# Minibinder substitutions against a Burkholderiaceae Sce7726 family protein

Target, Sce7726 family protein: MTESEIRDRIVERLSIQKESQDTVFFREMFISNFARRADLVAVNAKLAAFEIKSARDSLERLPGQLSVYANHFEQVTVVVATKHLLQVMGRLPRRVGLWEATASGDLNEHRSARSRRVIKSNLLTFLPVDELRQLLRRHDQCSTGDRGSLICHANKLDHETIRIYVLEFMRRRTARLESKRKTNPLQVHGQERVTQSMESNLQRFLLQAQTTGSTTATPRRLS

Starting binder: SIQKEVNKNSREAIKVLEKYYDSLTKKEFEKFRKRYLKLKKFASKDNKLFKKFEDVFSKVYKDNF

Here is the predicted structure of the unmutated complex.
Amino acid sequence: MTESEIRDRIVERLSIQKESQDTVFFREMFISNFARRADLVAVNAKLAAFEIKSARDSLERLPGQLSVYANHFEQVTVVVATKHLLQVMGRLPRRVGLWEATASGDLNEHRSARSRRVIKSNLLTFLPVDELRQLLRRHDQCSTGDRGSLICHANKLDHETIRIYVLEFMRRRTARLESKRKTNPLQVHGQERVTQSMESNLQRFLLQAQTTGSTTATPRRLS
Amino acid sequence: SIQKEVNKNSREAIKVLEKYYDSLTKKEFEKFRKRYLKLKKFASKDNKLFKKFEDVFSKVYKDNF
Repeated sequence: MTESEIRDRIVERLSIQKESQDTVFFREMFISNFARRADLVAVNAKLAAFEIKSARDSLERLPGQLSVYANHFEQVTVVVATKHLLQVMGRLPRRVGLWEATASGDLNEHRSARSRRVIKSNLLTFLPVDELRQLLRRHDQCSTGDRGSLICHANKLDHETIRIYVLEFMRRRTARLESKRKTNPLQVHGQERVTQSMESNLQRFLLQAQTTGSTTATPRRLS
Repeated sequence: SIQKEVNKNSREAIKVLEKYYDSLTKKEFEKFRKRYLKLKKFASKDNKLFKKFEDVFSKVYKDNF
């Protein structure tokens, strides 16, 4: 099975099972402040991610991927083609689920993911500023200031309040995206929206910063 | 200075993201993602214009993708 076929089987299985039939899905979701991409996100009573390793995929990046996923998702499952099963068995963190995708198209669950809490600040990264303000207003907290101030204020709320709001938002986001897909918005094709001037300005800056060896400011590190 | 260049590049991005808020292609959005990640390495923690870029960029993503 290809990565795409494995993904479709996971979506199919979760969509027909009684306990997960109301699951909403995100594909290729950006996490970790846009530095990483999750292959498949499933949202029901839990916030779950699936990492898919087809027969053609290397396992080299898997430990790093799982570390990032564990910081953002309550459940993490690795789904591997049969040829990878023995290599990953016993090497995965004990909380990480393990499913096998067979050449015949079957999904065999070898180990269920154990749920863990995602810290409040990481949960809040799923929310845009408008949603952070709404969360705070709903709970009579200060809802003014920039994103950093809003996250600081929201961290005063209890964990379950934040968690439930994030799950509700993710479900609303899926409905919004489906509604937009049905609408044909006017798109301006053939215009250069990212101009050559914008790209030149960025490149010139990066070259200057590269030749100085380091910044004089305190940069945020990206993976 | 470094923060002047971060601000210049952030302002250019904000202008386009706001103008084409609901009509960017996935390919165009990826160019803004790459720009964001590159500028983030150099933005100071108190850079208000870069924070605005981050907020606008994040909202475009969550509303459209």

Every structure and outcome here is computed, and none comes from a binding experiment.

## 1. T25P

Binder T25, in a loop, only grazes target R193. With proline there, predicted binding is unchanged, and the starting design remains the current lead. P25 rests against target V188 and Q191, but binder N9 loses its hold on target L202, which may cancel the gain.

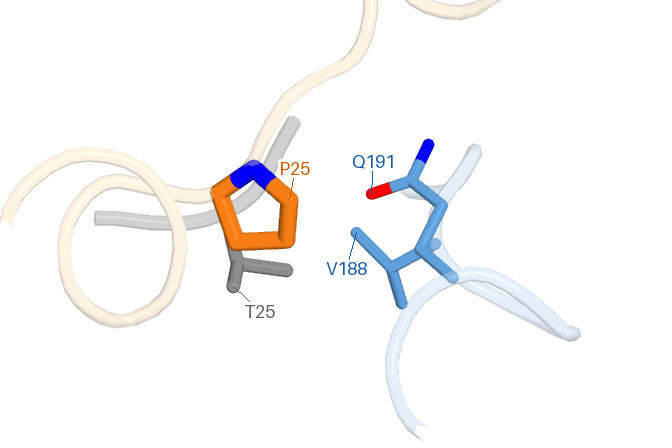
T25P beside target V188 and Q191, with the old side chain gray, the new one orange and target residues blue. The close-ups each come from a single predicted structure, whose polar contacts are dashed; the description keeps to bonds found in a majority of the models.

## 2. K38V

Binder K38 in helix 2 lies against target L206. Predicted affinity stays about the same. Valine meets the hydrophobic target residues L202, F205 and L206, while binder N9 and L39 stop packing against L202, so contact seems merely redistributed.

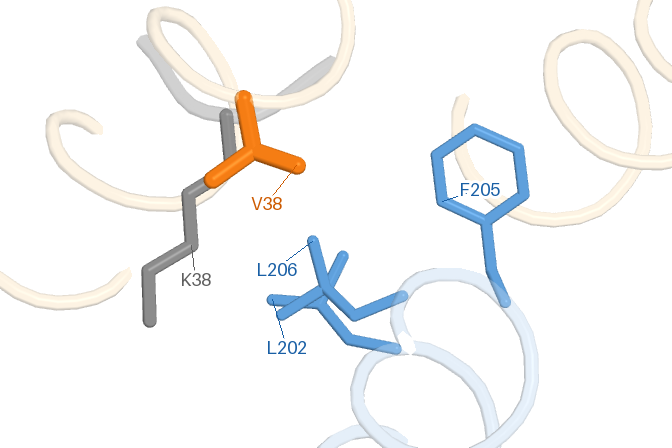
K38V with target L202, F205 and L206.

## 3. K26R and K45P

Binder K26 in helix 2 forms a salt bridge with target E28, while loop residue K45 has no lasting target contact. The predicted effect is positive, and this mutant becomes the current lead.

R26 hydrogen-bonds to the backbone of target E28 and lies against target F30, despite the positive charge of target R37 nearby. Arginine's flat guanidinium group may suit the aromatic ring, and P45, still out of contact, may stiffen its loop. Neither substitution is tested alone.

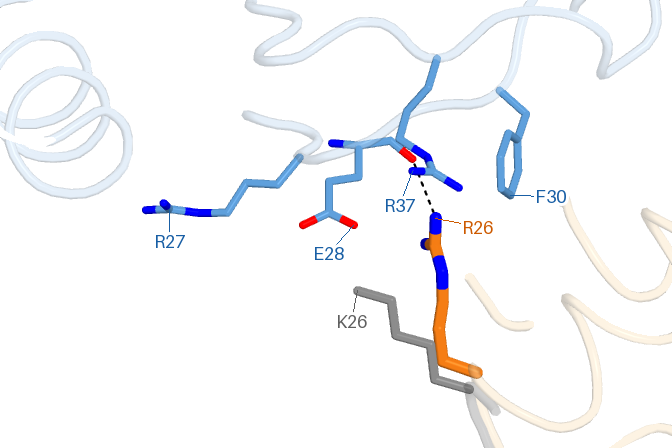
K26R with target R27, E28, F30 and R37.

## 4. T25H and F32W

In the current lead, loop residue T25 touches target Q187, and F32 in helix 2 touches target V194 and M198. The pair makes little predicted difference. H25 reaches target P185, V188 and Q191, and W32 hydrogen-bonds to target T195. Contacts lost by binder V6 and N9 may offset these.

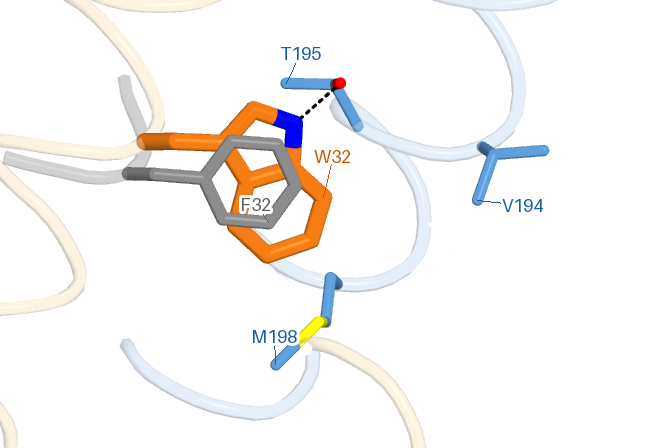
F32W with target V194, T195 and M198.

## 5. E5W and R35L

Binder E5 in helix 1 touches target F205. R35 in helix 2 lies along target M198 and L202, hydrogen-bonding to the M198 backbone. Predicted affinity holds level. The binder shifts, placing W5 on target T212, G213 and P219 and L35 on target F205 and A209, apparently a comparable fit.

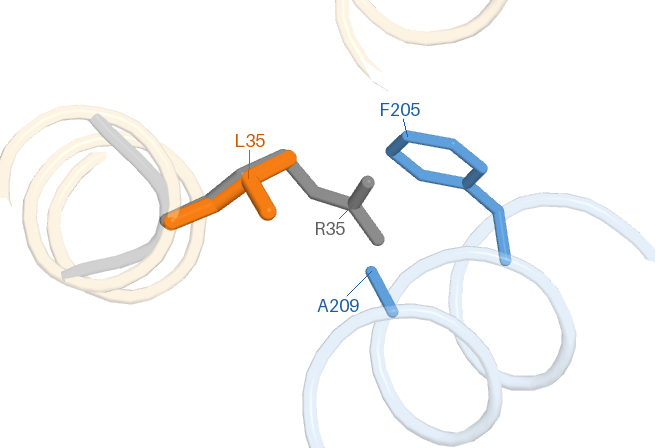
R35L with target F205 and A209, the old binder overlaid on the new pose.

## 6. K62F

Binder K62 in helix 3 contacts target P128 and F169, and its backbone hydrogen-bonds to target R173. Predicted affinity is higher, so K62F joins the current lead.

F62 keeps the backbone bond and nestles among target F126, P128, F169 and R173. An aromatic ring probably suits this largely nonpolar patch better than lysine, which also puts a positive charge near an arginine.

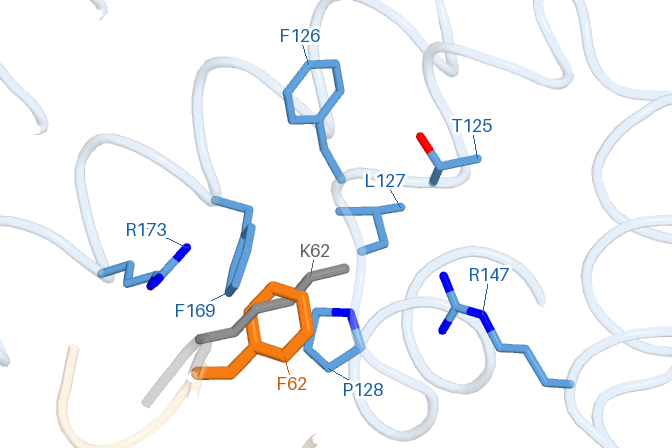
K62F with target F126, P128, F169, R173 and neighboring residues.

## 7. I2V, N9G, L37F and F42R

In binder helix 1, I2 touches target F205 and S214, and N9 hydrogen-bonds to target L202. In helix 2, L37 meets target F34 and A35, and F42 covers target F205, L206, A209 and S214. Predicted binding is essentially unchanged. Of the four, only F37 stays engaged, but a shifted pose brings binder V16 and Y20 onto target F205 and L202, perhaps compensating.

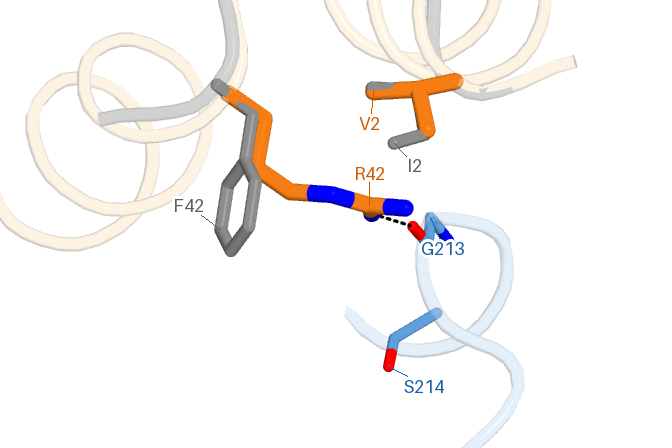
F42R and I2V with target G213 and S214, the old binder overlaid on the new pose.

## 8. E30D

Binder E30 in helix 2 touches target F30 and forms a salt bridge with target R37. The predicted effect is neutral. The shorter aspartate loses the bridge and most of the packing, suggesting that neither is essential.

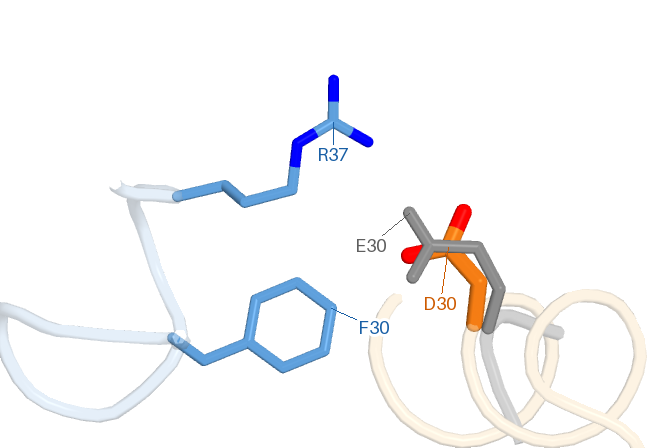
E30D with target F30 and R37.

## 9. E5D

Binder E5 in helix 1 rests on target F205. Shortening it leaves predicted affinity where it was. Aspartate retains both the charge and the contact, which likely explains the tie.

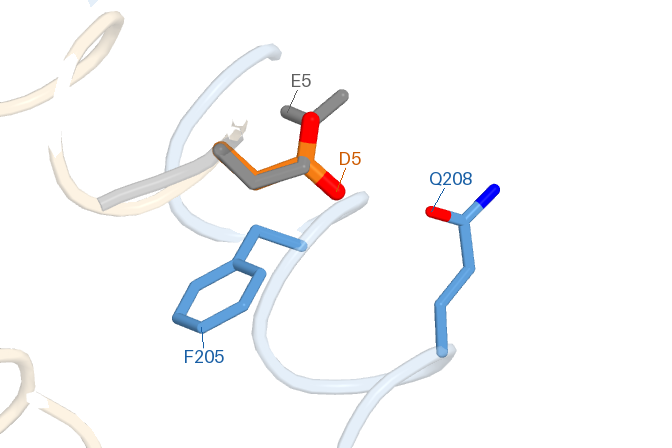
E5D with target F205 and Q208.

## 10. F42Y

Binder F42 in helix 2 sits against target F205, L206, A209 and S214. Predicted binding hardly moves. Tyrosine keeps the same partners, and its hydroxyl appears to add nothing.

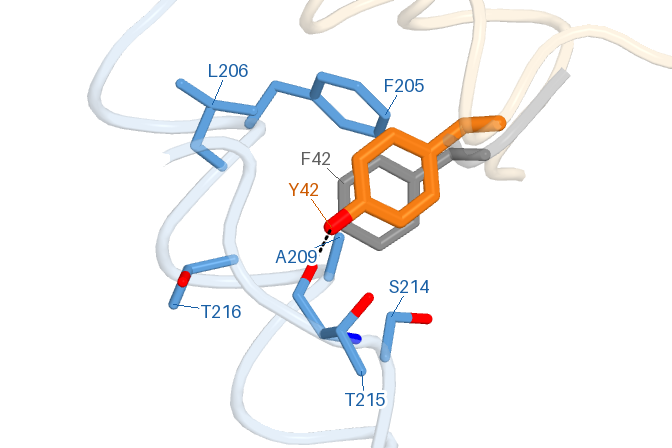
F42Y with target F205, L206, A209 and S214 to T216.

## 11. D63N

Binder D63 in helix 3 makes a salt bridge with target R176 and a backbone hydrogen bond to target K180. Predicted affinity is similar. Asparagine hydrogen-bonds to R176 through both side chain and backbone, which may make up for the lost charge pair.

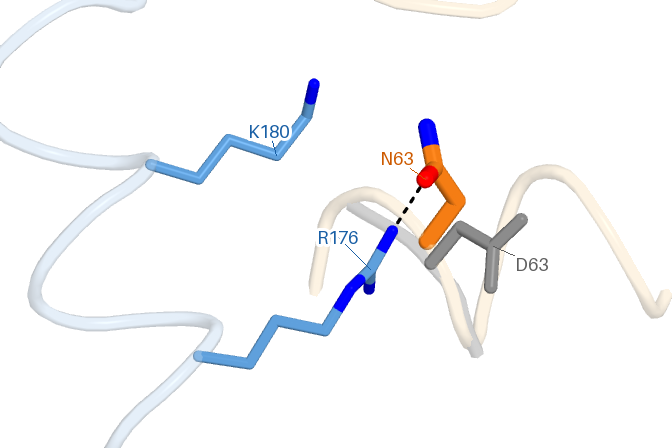
D63N with target R176 and K180.

## 12. I2Q

Binder I2, at the start of helix 1, contacts target F205 and S214. The substitution has no clear predicted effect. Glutamine keeps only F205, so the S214 contact looks dispensable.

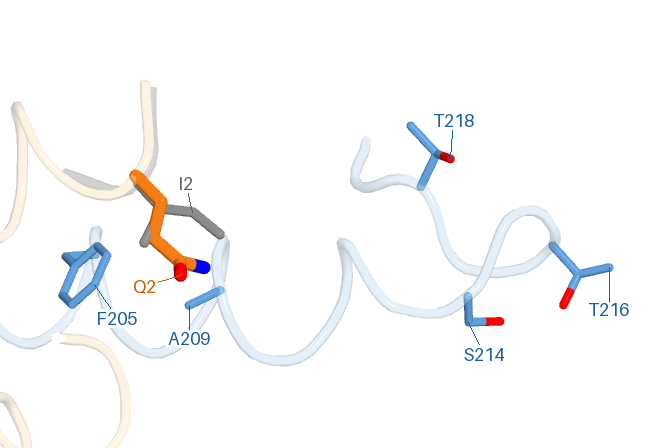
I2Q with target F205, A209, S214, T216 and T218.

## 13. N9E, V16M, F57R and F62I

In binder helix 1, N9 contacts target L202, and V16 contacts target R193 and M198. In helix 3, F57 rests on target F34, and F62 occupies the patch around target F126. Predicted affinity is far lower.

The pose shifts, E9 loses the hydrogen bond to L202, and M16 moves to target V194. R57 puts a charge against F34, and I62 loses both F126 and the backbone bond to target R173. Losing two aromatic rings is a plausible cause, but no single substitution can be blamed.

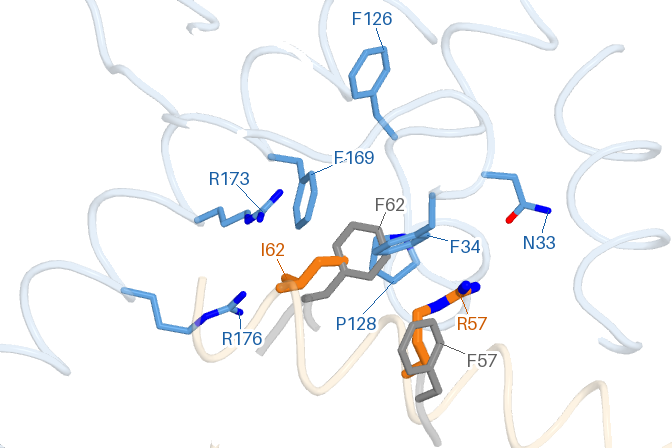
F62I and F57R with target N33, F34, F126, P128, F169, R173 and R176.

## 14. I2Y, E5I, R33F and F65Q

Binder I2 and E5 in helix 1 touch target F205, and the terminal F65 brushes target R173 and L177. R33 in helix 2 lies on target F30 and F34 and hydrogen-bonds to the backbone of target F34 and A35. The predicted effect is strongly negative.

The binder cannot be placed reliably, so its new contacts are unknown. Phenylalanine cannot supply arginine's side-chain hydrogen bonds, which makes R33F a suspect, though it is not isolated.

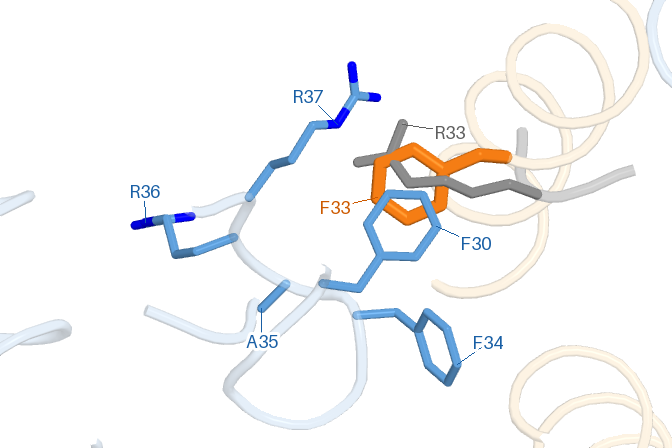
R33F with target F30 and F34 to R37.

## 15. S23R

Binder loop residue S23 hydrogen-bonds to target R193 through its backbone and side chain. Predicted binding is unchanged. The R23 backbone bonds to target Q187 instead, suggesting that this loop can swap partners at little cost.

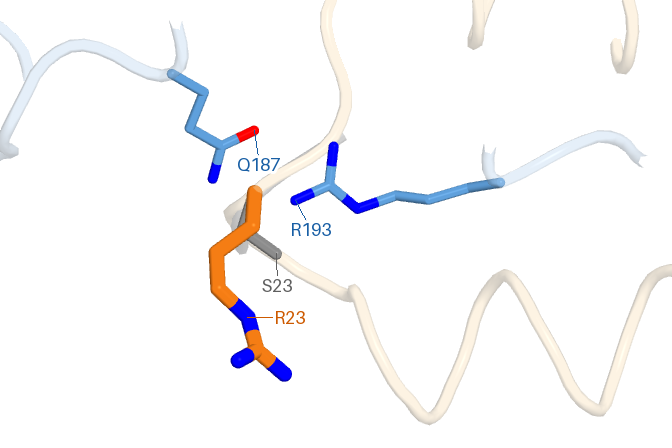
S23R with target Q187 and R193.

## 16. S23T, T25P, K38V and F42H

In the binder loop, S23 bonds to target R193 and T25 skims target H189. In helix 2, K38 touches target L206, and F42 spans target F205, L206, A209 and S214. Predicted binding is improved, and all four substitutions enter the current lead.

T23 makes only faint contact, P25 meets target Q191, V38 covers target L202, F205 and L206, and H42 keeps only F205. The added nonpolar packing may help, but T25P and K38V are each neutral in the starting design, and the contacts do not settle the source of the gain.

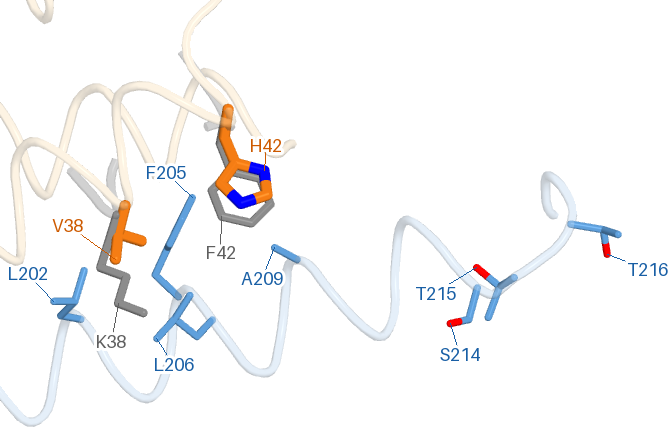
F42H and K38V with target L202, F205, L206, A209 and S214 to T216.

## 17. E30A and L39P

In binder helix 2, E30 contacts target F30 and R37, and L39 leans on target F205. Predicted binding is sharply reduced, and no dependable pose emerges. Proline probably disrupts the helix, since E30D gives up the R37 salt bridge harmlessly, although alanine may contribute.

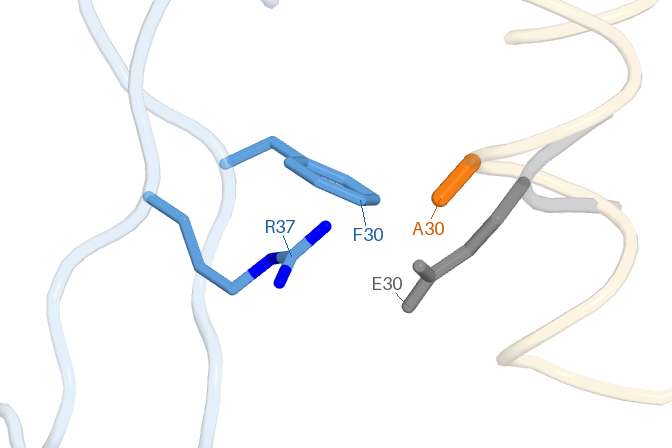
E30A with target F30 and R37, the mutant overlaid on the earlier design's pose.

## 18. R35W

Binder R35 in helix 2 runs along target M198 and L202 and bonds to the M198 backbone. Predicted affinity is about equal, so the current lead stands. Tryptophan keeps the packing without the hydrogen bond, suggesting that the bond is replaceable.

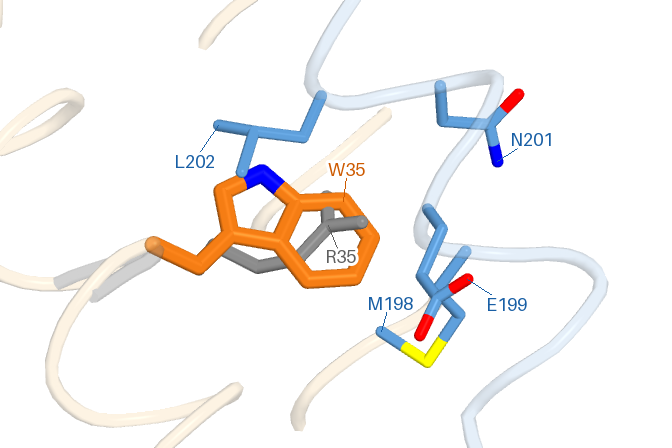
R35W with target M198, E199, N201 and L202.

## The final design

Mutant 16 is the best overall, with far higher predicted affinity than the start. It carries S23T, T25P, K26R, K38V, F42H, K45P and K62F.

Final binder: SIQKEVNKNSREAIKVLEKYYDTLPRKEFEKFRKRYLVLKKHASPDNKLFKKFEDVFSKVYFDNF

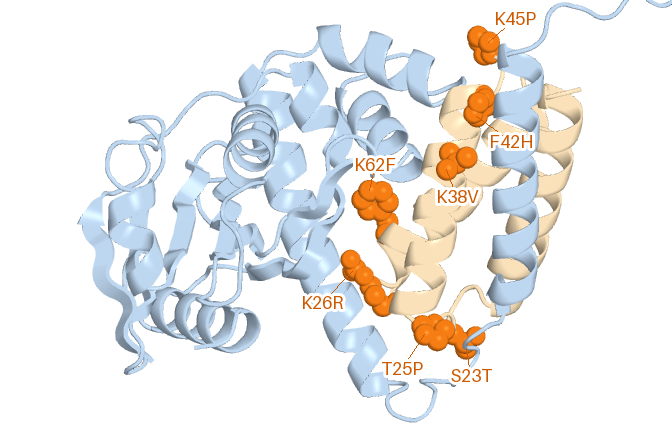
The final complex, with the target pale blue, the binder pale orange and side chains that differ from the start as orange spheres.

## What the target wants

The predictions most clearly favor phenylalanine at binder position 62, against target F126, P128, F169 and R173. They also favor covering target F30 and F34 with aromatic rings (binder F29, Y36, F57 and Y61) and with arginines that reach the target backbone (binder R26 and R33), though this rests on contacts and combined substitutions. Along the target helix from V194 to L206, the favored design presents nonpolar side chains at binder positions 6, 16, 32, 38 and 39.

Binder positions 2, 5, 23, 35, 42 and 63 tolerate change, and the salt bridges from positions 30 and 63 appear optional. The large predicted losses, all from combined substitutions, argue against putting proline within helix 2, replacing binder R33 with a nonpolar residue, or removing the rings at positions 57 and 62 together.